Designing an antibody against a DUF86 domain-containing protein

The target, a DUF86 domain-containing protein from a Dehalococcoidia bacterium: MYNNQRDWRLRLSDIRDSAEKVLRYVQGMDFDTFSQDQRTIDAVIRNFEIIGEAARHVPDEFKSAHSHISWRETTRMRNRLIHGYFGVNVAIVWDTIVNDLPPLLSSIRELVESHPYTTDHN

The starting antibody Fv: VH: EVHLLESGGNLVQPGGSLRLSCAASGFTLSNHDMSWVRQAPGKGLEWVSGVRGSGTKTDYADAVKGRFTITRDNSKNTLYLQMNSLRAEDTAIYYCAKKVGFTSKDRSSSWGQGTLVTVSS VL: DIQMTQSPSSLSASVGDRVTITCQASQDILYFLAWYQQKPGKAPELRIYDATNLATGVPSRFSGSGSGTDFTFTISSLQPEDIATYYCQQRMQLPSTFGPGTKVDIK

Predicted structure:
């Protein structure tokens, strides 16, 4: 079984792509508009799950070398939005999008550019 | 309509303390990221401190860390800045601002008119 | 911290002229840039948010462009009431730093 062996550098691209999607989905919104848009909320949560899963597959050694990124919080991105019995807290989702996601995306874009994936073997 | 009104600026001696207030109307302050921004005479704008709308996190510029404390009283819809151990370089007009994030079609980026703090012997 | 620069530091132009101000960030700030107008003795007022969007009630002669590290603020036809200092601000991360400002005067 192979699908779990995706090159970890592609996981950086997965984080980047999903973070970009979230920012695109909410562009031009405020909290009041976002909190009433269940379709967009669901799409954001799905992309947080993708980000968390991709971050889980980044090697621990790489995470240690780039500790300016909160890898633990990135891996757990979906989980911090959930309050047990109360389900998803939309205010925390919004706070995460506005305050945490932009610095993460900027940092990940730099890492993707500095660690390019290539299939060519010479 | 969004309105922010700063008060509490005064002349104080170095080492003194002062508390600034920012009364908000036209929006619920606890749902928005809020900040204090200052401007020394003839100088540019400098971000001082902020609090997230979720209410769980505050941040400070290095120049004021450990001396200034931002707080929020939701029952009065009012933001505060407690300033201790004041220095001459803290002399500025202090503005209360709704922190700019993803902005709405509304007046999401309102600033108050400012309150002057002068730190002088 | 993200350093913000602006160019020019000041300019003079005639009524009706096109005015262009640039802002540069020391690192990628995506589109999280705001432009403010500050008239003497007054608080700053938002003109552009998210690099390109006009704030509510702002005249259409104002516009913004750019992403990443390089941003431009444009007044398509300068009016007497546009005399002010203009600041950019990055809104991506704390501290939410400002550019040094550009003073715009009428000849």
């Amino acid at each position: 079984m192979y699908n779990n062996q995706r090159d970890w550098r592609l996981r950086l691209s997965d984080i980047r792509d999903s973070a970009e999607k979230v920012l695109r989905y909410v562009q031009g919104m405020d909290f009041d508009t976002f909190s009433q848009d269940q379709r967009t909320i669901d799409a954001v949560i799905r992309n947080f799950e993708i980000i968390g899963e991709a971050a889980r597959h980044v090697p621990d050694e790489f995470k240690s070398a780039h500790s300016h990124i909160s890898w633990r919080e990135t891996t757990r991105m979906r989980n911090r939005l959930i309050h047990g019995y109360f389900g998803v807290n939309v205010a925390i989702v919004w706070d995460t999008i506005v305050n945490d996601l932009p610095p993460l995306l900027s940092s990940i874009r730099e890492l993707v550019e500095s660690h390019p994936y290539t299939t060519d073997h010479n | 309509e969004v309105h922010l009104l700063e008060s509490g600026g005064n002349l104080v001696q170095p080492g003194g303390s002062l508390r600034l207030s920012c009364a908000a109307s036209g929006f619920t302050l606890s749902n928005h990221d809020m900040s204090w921004v200052r401007q020394a005479p003839g100088k540019g704008l400098e971000w001082v401190s902020g609090v997230r709308g979720s209410g769980t996190k505050t941040d400070y510029a290095d120049a004021v860390k450990g001396r200034f404390t931002i707080t929020r009283d939701n029952s009065k819809n009012t933001l505060y800045l407690q300033m201790n151990s004041l220095r001459a370089e803290d002399t500025a007009i202090y503005y209360c601002a709704k922190k700019v994030g993803f902005t709405s079609k509304d007046r999401s980026s309102s600033w108050g008119q400012g309150t002057l703090v002068t730190v002088s012997s | 911290d993200i350093q913000m620069t602006q160019s020019p530091s000041s300019l003079s132009a005639s009524v009706g002229d096109r005015v262009t101000i640039t802002c540069q960030a020391s690192q990628d700030i995506l589109y999280f840039l705001a432009w403010y107008q500050q008239k003497p003795g007054k608080a700053p007022e938002l003109r552009i948010y998210d690099a390109t969007n006009l704030a509510t009630g702002v005249p259409s002669r104002f516009s913004g462009s750019g992403s990443g590290t390089d941003f431009t603020f444009t007044i398509s036809s300068l009016q007497p009431e546009d005399i002010a200092t203009y600041y950019c601000q990055q809104r991506m991360q704390l501290p939410s730093t400002f550019g040094p400002g550009t003073k715009v005067d009428i000849k």

The site is largely helical, spanning target Leu23 to Asp32 and Ala91 to Arg109. It includes hydrophobic residues such as Leu23, Trp94 and Val98, and the acidic Asp95 and Asp100. Numbering runs sequentially along each chain. Structures and outcomes alike come from computation, with nothing measured in the laboratory.

1. Is heavy-chain D33K/F102Y/T103A likely to improve, impair or maintain binding? Result: likely impairs it. Heavy-chain Lys33 removes a like charge near target Asp95 but loses the hydrogen bond to target Asn99. Heavy-chain Phe102 lies against target Leu23, Val26, Ile97 and Val98, whereas the more polar tyrosine meets only Trp94 and Val98. The pose shifts, and heavy-chain Arg52 loses its salt bridge to target Asp95.

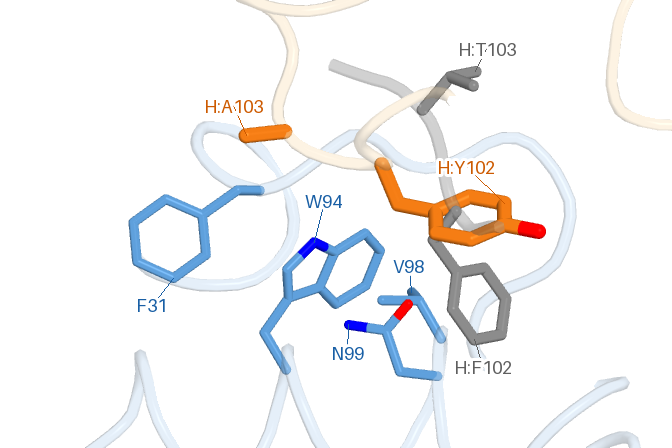
Heavy-chain F102Y/T103A near target Trp94 and Val98, with old side chains in gray, new ones in orange and target residues in blue. Each close-up shows one of several predicted models, with close polar atoms joined by dashes; the text counts only contacts that most of the models share.

2. Does heavy-chain R52K/G101E/F102L leave predicted binding increased, decreased or unchanged? Result: greatly decreased. No reliable pose emerges. Heavy-chain Arg52 normally bridges target Asp95 and Asp100, which lysine's smaller charged group may struggle to do, but either other swap could also be responsible.

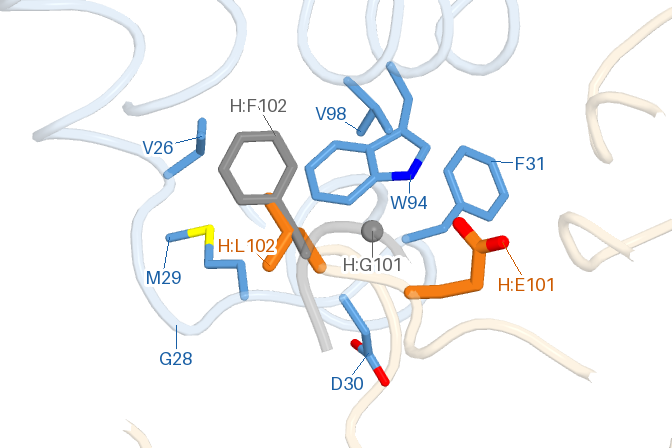
Heavy-chain G101E/F102L laid onto the earlier pose, near target Val26, Phe31, Trp94 and Val98.

3. Does heavy-chain S54V with light-chain D28T reduce predicted affinity? Result: yes, sharply. The candidate cannot be placed with confidence. Threonine cannot keep the salt bridge from light-chain Asp28 to target Arg109, and valine removes a hydroxyl beside target Asp95; their effects cannot be separated.

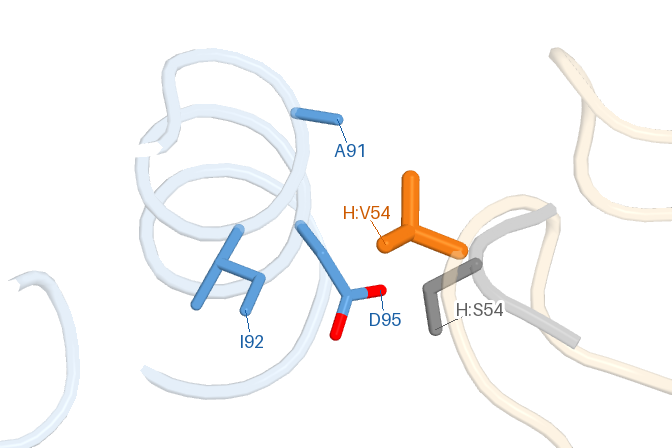
Heavy-chain S54V laid onto the earlier pose, near target Ala91, Ile92 and Asp95.

4. What is heavy-chain F102A with light-chain D28Y/L30H likely to do to binding? Result: roughly maintain it. Heavy-chain Ala102 gives up the ring's hydrophobic packing, and light-chain His30 only grazes the target. Light-chain Tyr28 rests against target Arg109 in place of the salt bridge. New contacts, including light-chain Tyr31 with target Leu23, may compensate. The starting design stays the best so far.

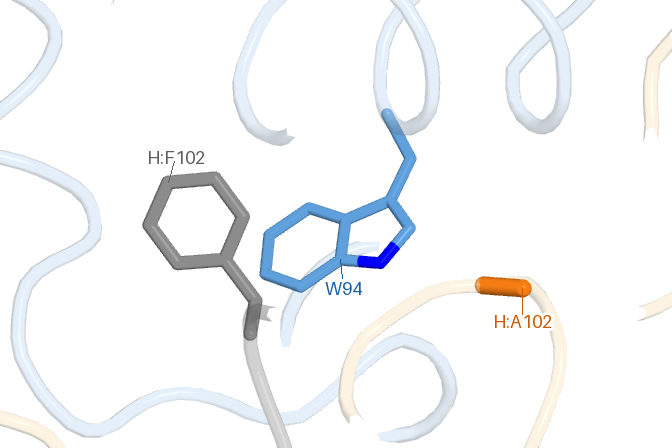
Heavy-chain F102A beside target Trp94.

5. How does heavy-chain R52T with light-chain Q27R/Y31N affect predicted binding? Result: greatly decreases it. The pose becomes uncertain. Threonine has neither the reach nor the charge of heavy-chain Arg52 for target Asp95 and Asp100, and the light-chain Tyr31 ring against target Gln27 also goes. Both losses could contribute.

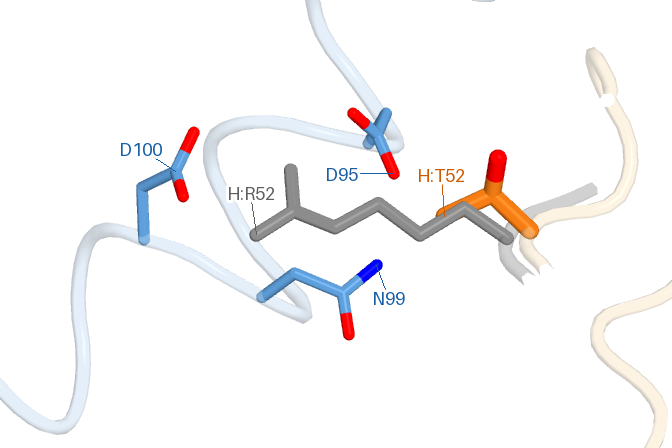
Heavy-chain R52T laid onto the earlier pose, near target Asp95, Asn99 and Asp100.

6. Is heavy-chain S104F with light-chain D28W/L30A expected to reduce affinity? Result: yes, it reduces it. Light-chain Trp28 spreads over target Glu20, Leu105 and Arg109 but forms no salt bridge, while light-chain Ala30 loses leucine's contacts with Leu105 and Arg109. The pose shifts, and heavy-chain Phe102 leaves target Leu23 and Ile97. The added bulk apparently fails to repay these losses.

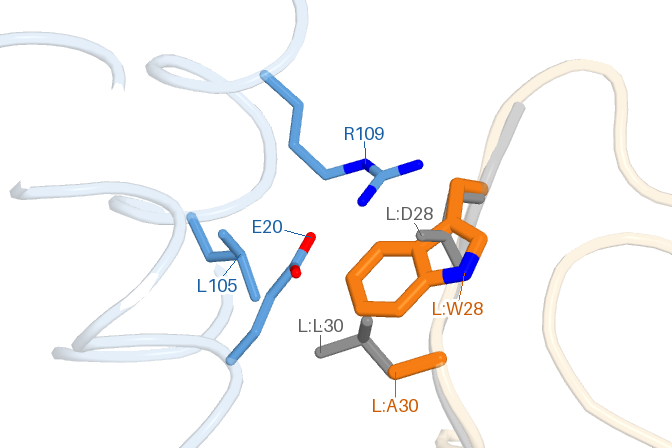
Light-chain D28W/L30A near target Glu20, Leu105 and Arg109.

7. Is light-chain Q27D/Y31S likely to improve, impair or maintain binding? Result: likely impairs it severely. No dependable pose is found. Light-chain Gln27 only brushes target Ser106, so losing the light-chain Tyr31 ring against target Gln27 is a plausible cause, though the added negative charge could matter too.

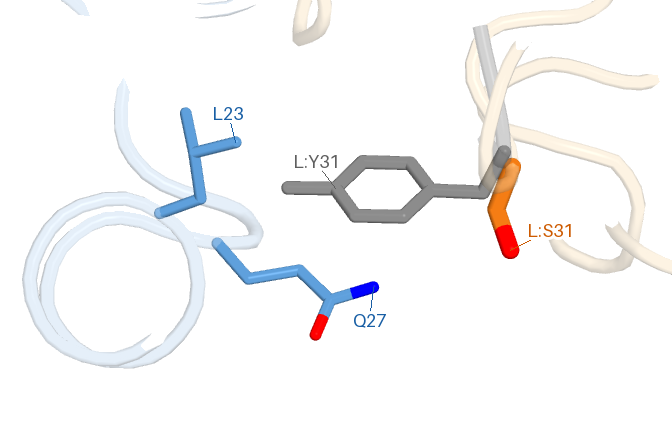
Light-chain Y31S laid onto the earlier pose, near target Leu23 and Gln27.

8. Does heavy-chain T103K with light-chain L30M leave predicted binding increased, decreased or unchanged? Result: increased. As the pose shifts, the flexible light-chain Met30 moves from target Leu105 and Arg109 to Leu23 and Arg24. Light-chain Tyr31 reaches target Leu23, and light-chain Met92 reaches target Leu105. This packing may outweigh a lost hydrogen bond from heavy-chain Asp33 to target Asn99. Heavy-chain Lys103 makes little contact. Both swaps carry forward.

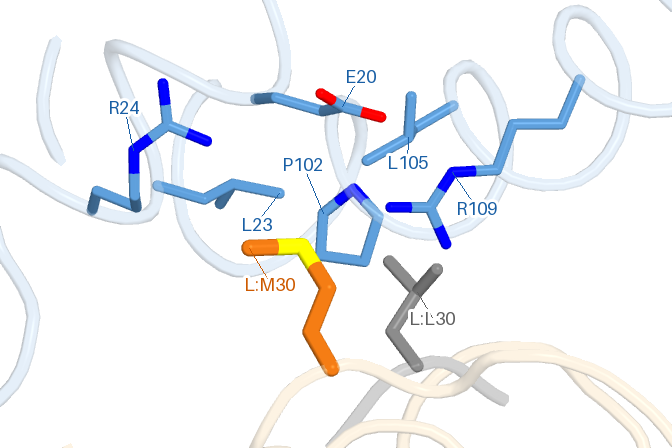
Light-chain L30M among target Leu23, Arg24, Leu105 and Arg109.

9. Does heavy-chain N31K/G53L/S54F reduce predicted affinity? Result: no, it raises it. Heavy-chain Leu53 lies against target Asp95, where glycine made no steady contact. Heavy-chain Phe54 trades serine's hydrogen bond to Asp95 for packing on target Ala91, while heavy-chain Lys31 has no lasting partner. Covering more of this helix may explain the gain. All three swaps join the best design so far.

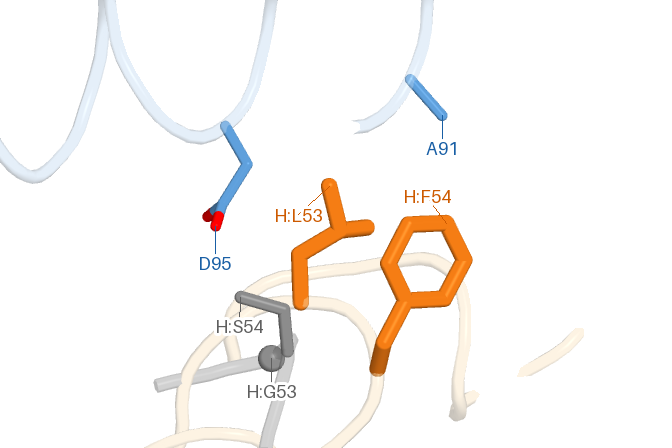
Heavy-chain G53L/S54F beside target Ala91 and Asp95.

10. What is heavy-chain D33N/S104R with light-chain M30L likely to do to binding? Result: impair it severely. Heavy-chain Asn33 hydrogen-bonds to target Asn99, as aspartate does in the best design so far, and heavy-chain Arg104 gains a salt bridge to target Asp30. Light-chain Leu30 keeps target Leu23 but loses Arg24. These contacts do not explain so large a drop.

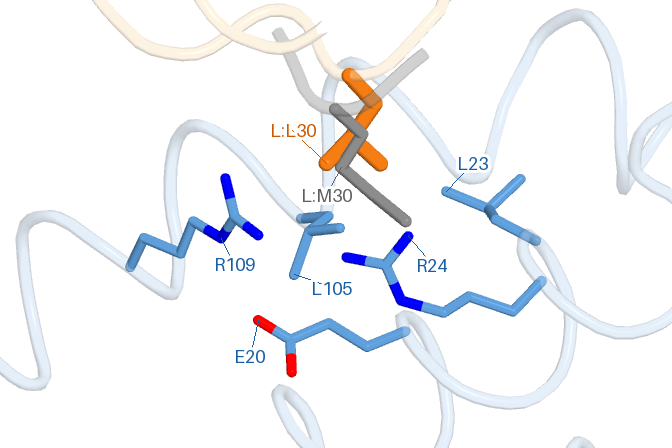
Light-chain M30L near target Leu23, Arg24 and Leu105.

11. How does heavy-chain L53T with light-chain Y31L affect predicted binding? Result: greatly decreases it. The shorter heavy-chain Thr53 loses contact with target Asp95. Light-chain Leu31 still meets target Gln27 but loses tyrosine's packing on target Leu23 and, lacking a hydroxyl, the hydrogen bond to that residue's backbone. Both ends of the interface seem to loosen.

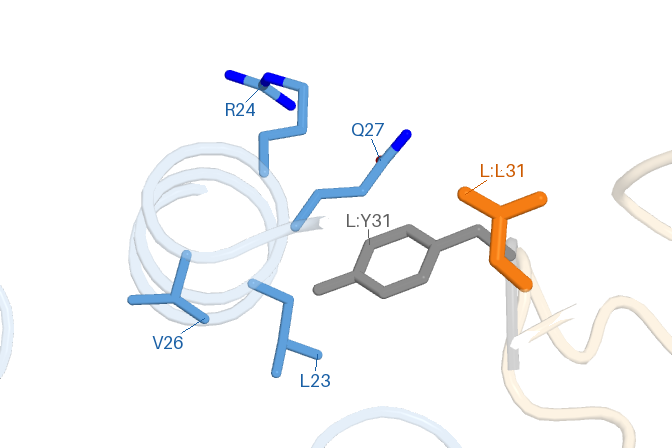
Light-chain Y31L near target Leu23 and Gln27.

12. Is heavy-chain K99L/F102S with light-chain Q93N expected to reduce affinity? Result: yes, it reduces it. Heavy-chain Leu99 loses lysine's hydrogen bond to target Asn99. Heavy-chain Ser102 replaces packing on target Phe31 and Trp94 with a backbone hydrogen bond to Trp94. Light-chain Asn93 gains a hydrogen bond to target Ser106, but the shifted pose breaks both salt bridges of heavy-chain Arg52, possibly the greater cost.

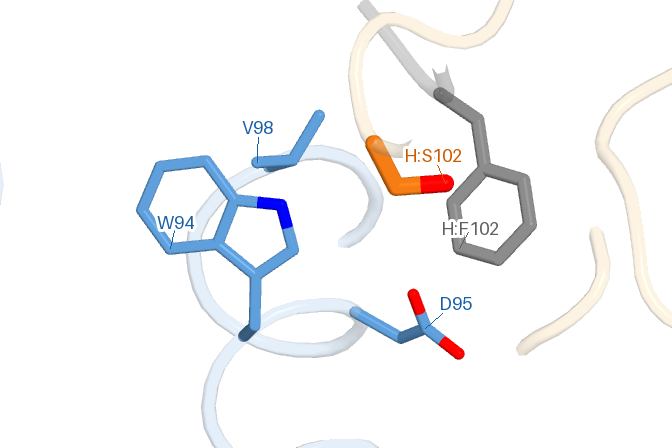
Heavy-chain F102S near target Trp94, Asp95 and Val98.

13. Is heavy-chain S104R with light-chain M30L likely to improve, impair or maintain binding? Result: likely impairs it. Heavy-chain Arg104 pairs with target Asp32, and light-chain Leu30 exchanges target Arg24 for Leu105, which leaves the decline unexplained. Candidate 10 differs only by heavy-chain D33N and falls further, suggesting that aspartate is preferable there.

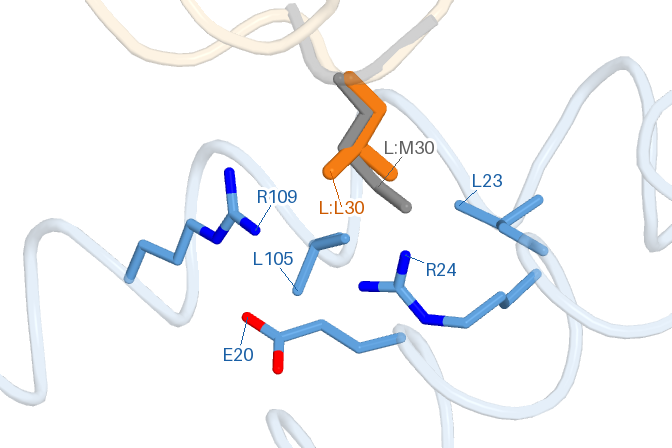
Light-chain M30L near target Leu23, Arg24 and Leu105.

14. Does heavy-chain K103R with light-chain F32W/Y49D leave predicted binding increased, decreased or unchanged? Result: decreased. Light-chain Trp32 meets the same target Leu23 and Pro102 as phenylalanine, and neither other new side chain makes steady contact. Light-chain Met30 loses target Arg24, perhaps because the larger ring disturbs its loop.

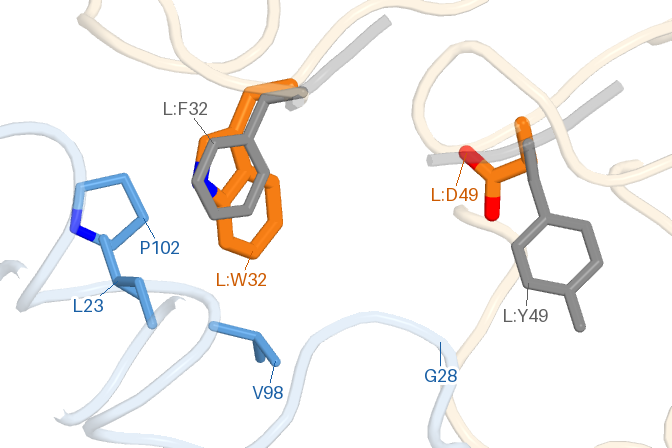
Light-chain F32W/Y49D near target Leu23, Val98 and Pro102.

15. Does heavy-chain S104R with light-chain M30L/P95E reduce predicted affinity? Result: no, it raises it. Only light-chain P95E separates this from candidate 13, so it makes the difference in this combination. Light-chain Glu95 has no steady target contact; replacing the rigid proline may act through loop shape. In the shifted pose, light-chain Leu30 nestles among target Pro102, Leu105, Ser106 and Arg109. Heavy-chain Lys31 gains a salt bridge to target Asp32, and heavy-chain Leu53 reaches target Trp94, although light-chain Tyr31 loses its contacts. All three swaps are kept.

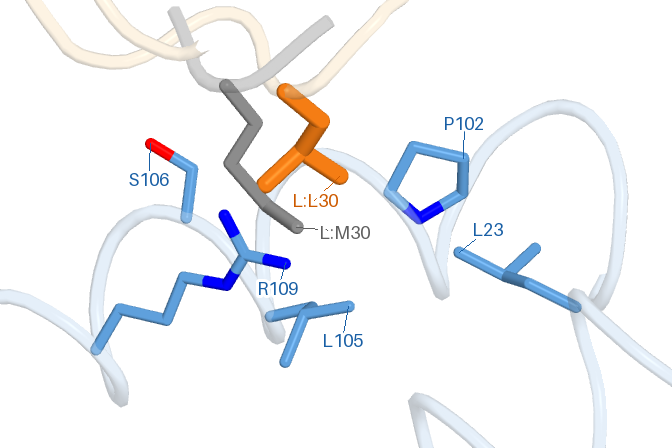
Light-chain M30L among target Pro102, Leu105, Ser106 and Arg109.

16. What is heavy-chain R52Y/L53M likely to do to binding? Result: impair it severely. Heavy-chain Tyr52 still touches target Asn99 but cannot form salt bridges to Asp95 and Asp100. Heavy-chain Met53 keeps target Trp94 and Val98 while losing Asp95, and heavy-chain Phe102 slips from target Leu23 and Ile97. The missing charge is the likeliest cause.

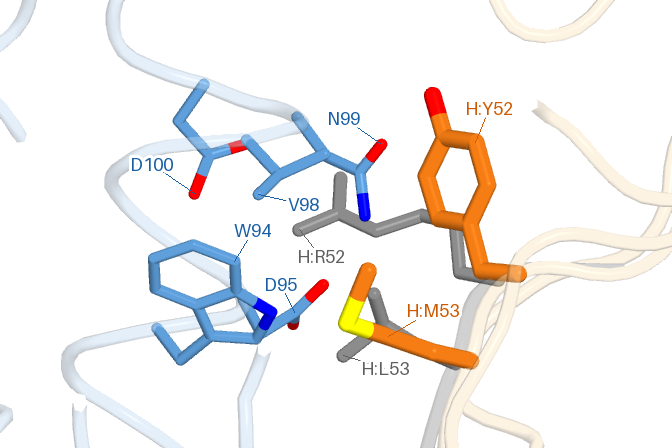
Heavy-chain R52Y/L53M near target Trp94, Asp95, Asn99 and Asp100.

Candidate 15 is the best overall, with a confidently modelled interface and far better predicted binding than the start. It carries heavy-chain N31K/G53L/S54F/T103K/S104R and light-chain P95E, with light-chain Leu30 restored.

Its sequence: VH: EVHLLESGGNLVQPGGSLRLSCAASGFTLSKHDMSWVRQAPGKGLEWVSGVRLFGTKTDYADAVKGRFTITRDNSKNTLYLQMNSLRAEDTAIYYCAKKVGFKRKDRSSSWGQGTLVTVSS VL: DIQMTQSPSSLSASVGDRVTITCQASQDILYFLAWYQQKPGKAPELRIYDATNLATGVPSRFSGSGSGTDFTFTISSLQPEDIATYYCQQRMQLESTFGPGTKVDIK

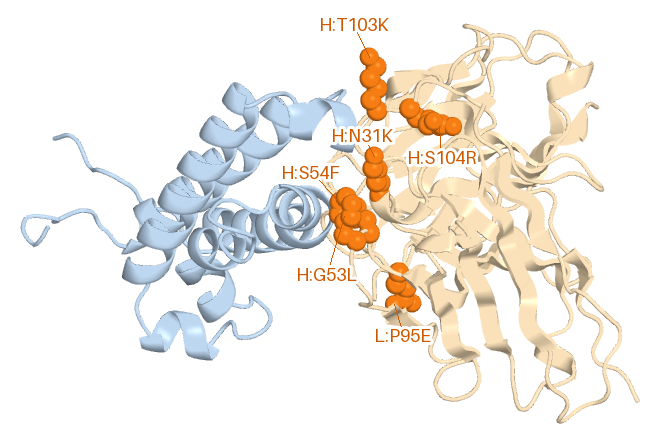
The whole final complex, with the target pale blue, the antibody pale orange and side chains that differ from the start as orange spheres.

The predictions favor charge pairing alongside broad hydrophobic cover. On the heavy chain, they favor Arg52 against target Asp95 and Asp100, Asp33 beside target Asn99, and Lys31 near target Asp32. Bulky, nonpolar heavy-chain Leu53 and Phe54 cover target Phe31, Ala91, Trp94 and Val98. Heavy-chain Phe102 fills the patch around target Leu23, Val26, Ile97 and Val98, although one combination tolerates alanine there.

On the light chain, they favor Asp28 opposite target Arg109, and hydrophobic Leu30, Phe32 and Met92 around target Pro102. Light-chain Glu95 appears to help indirectly.

The predictions argue against replacing heavy-chain Arg52 or light-chain Tyr31: every such candidate fares far worse, though always with other swaps present, and Tyr31 loses its contacts in the final pose. They also discourage trading the existing salt bridges for bulk or counting on a new salt bridge alone to improve a design.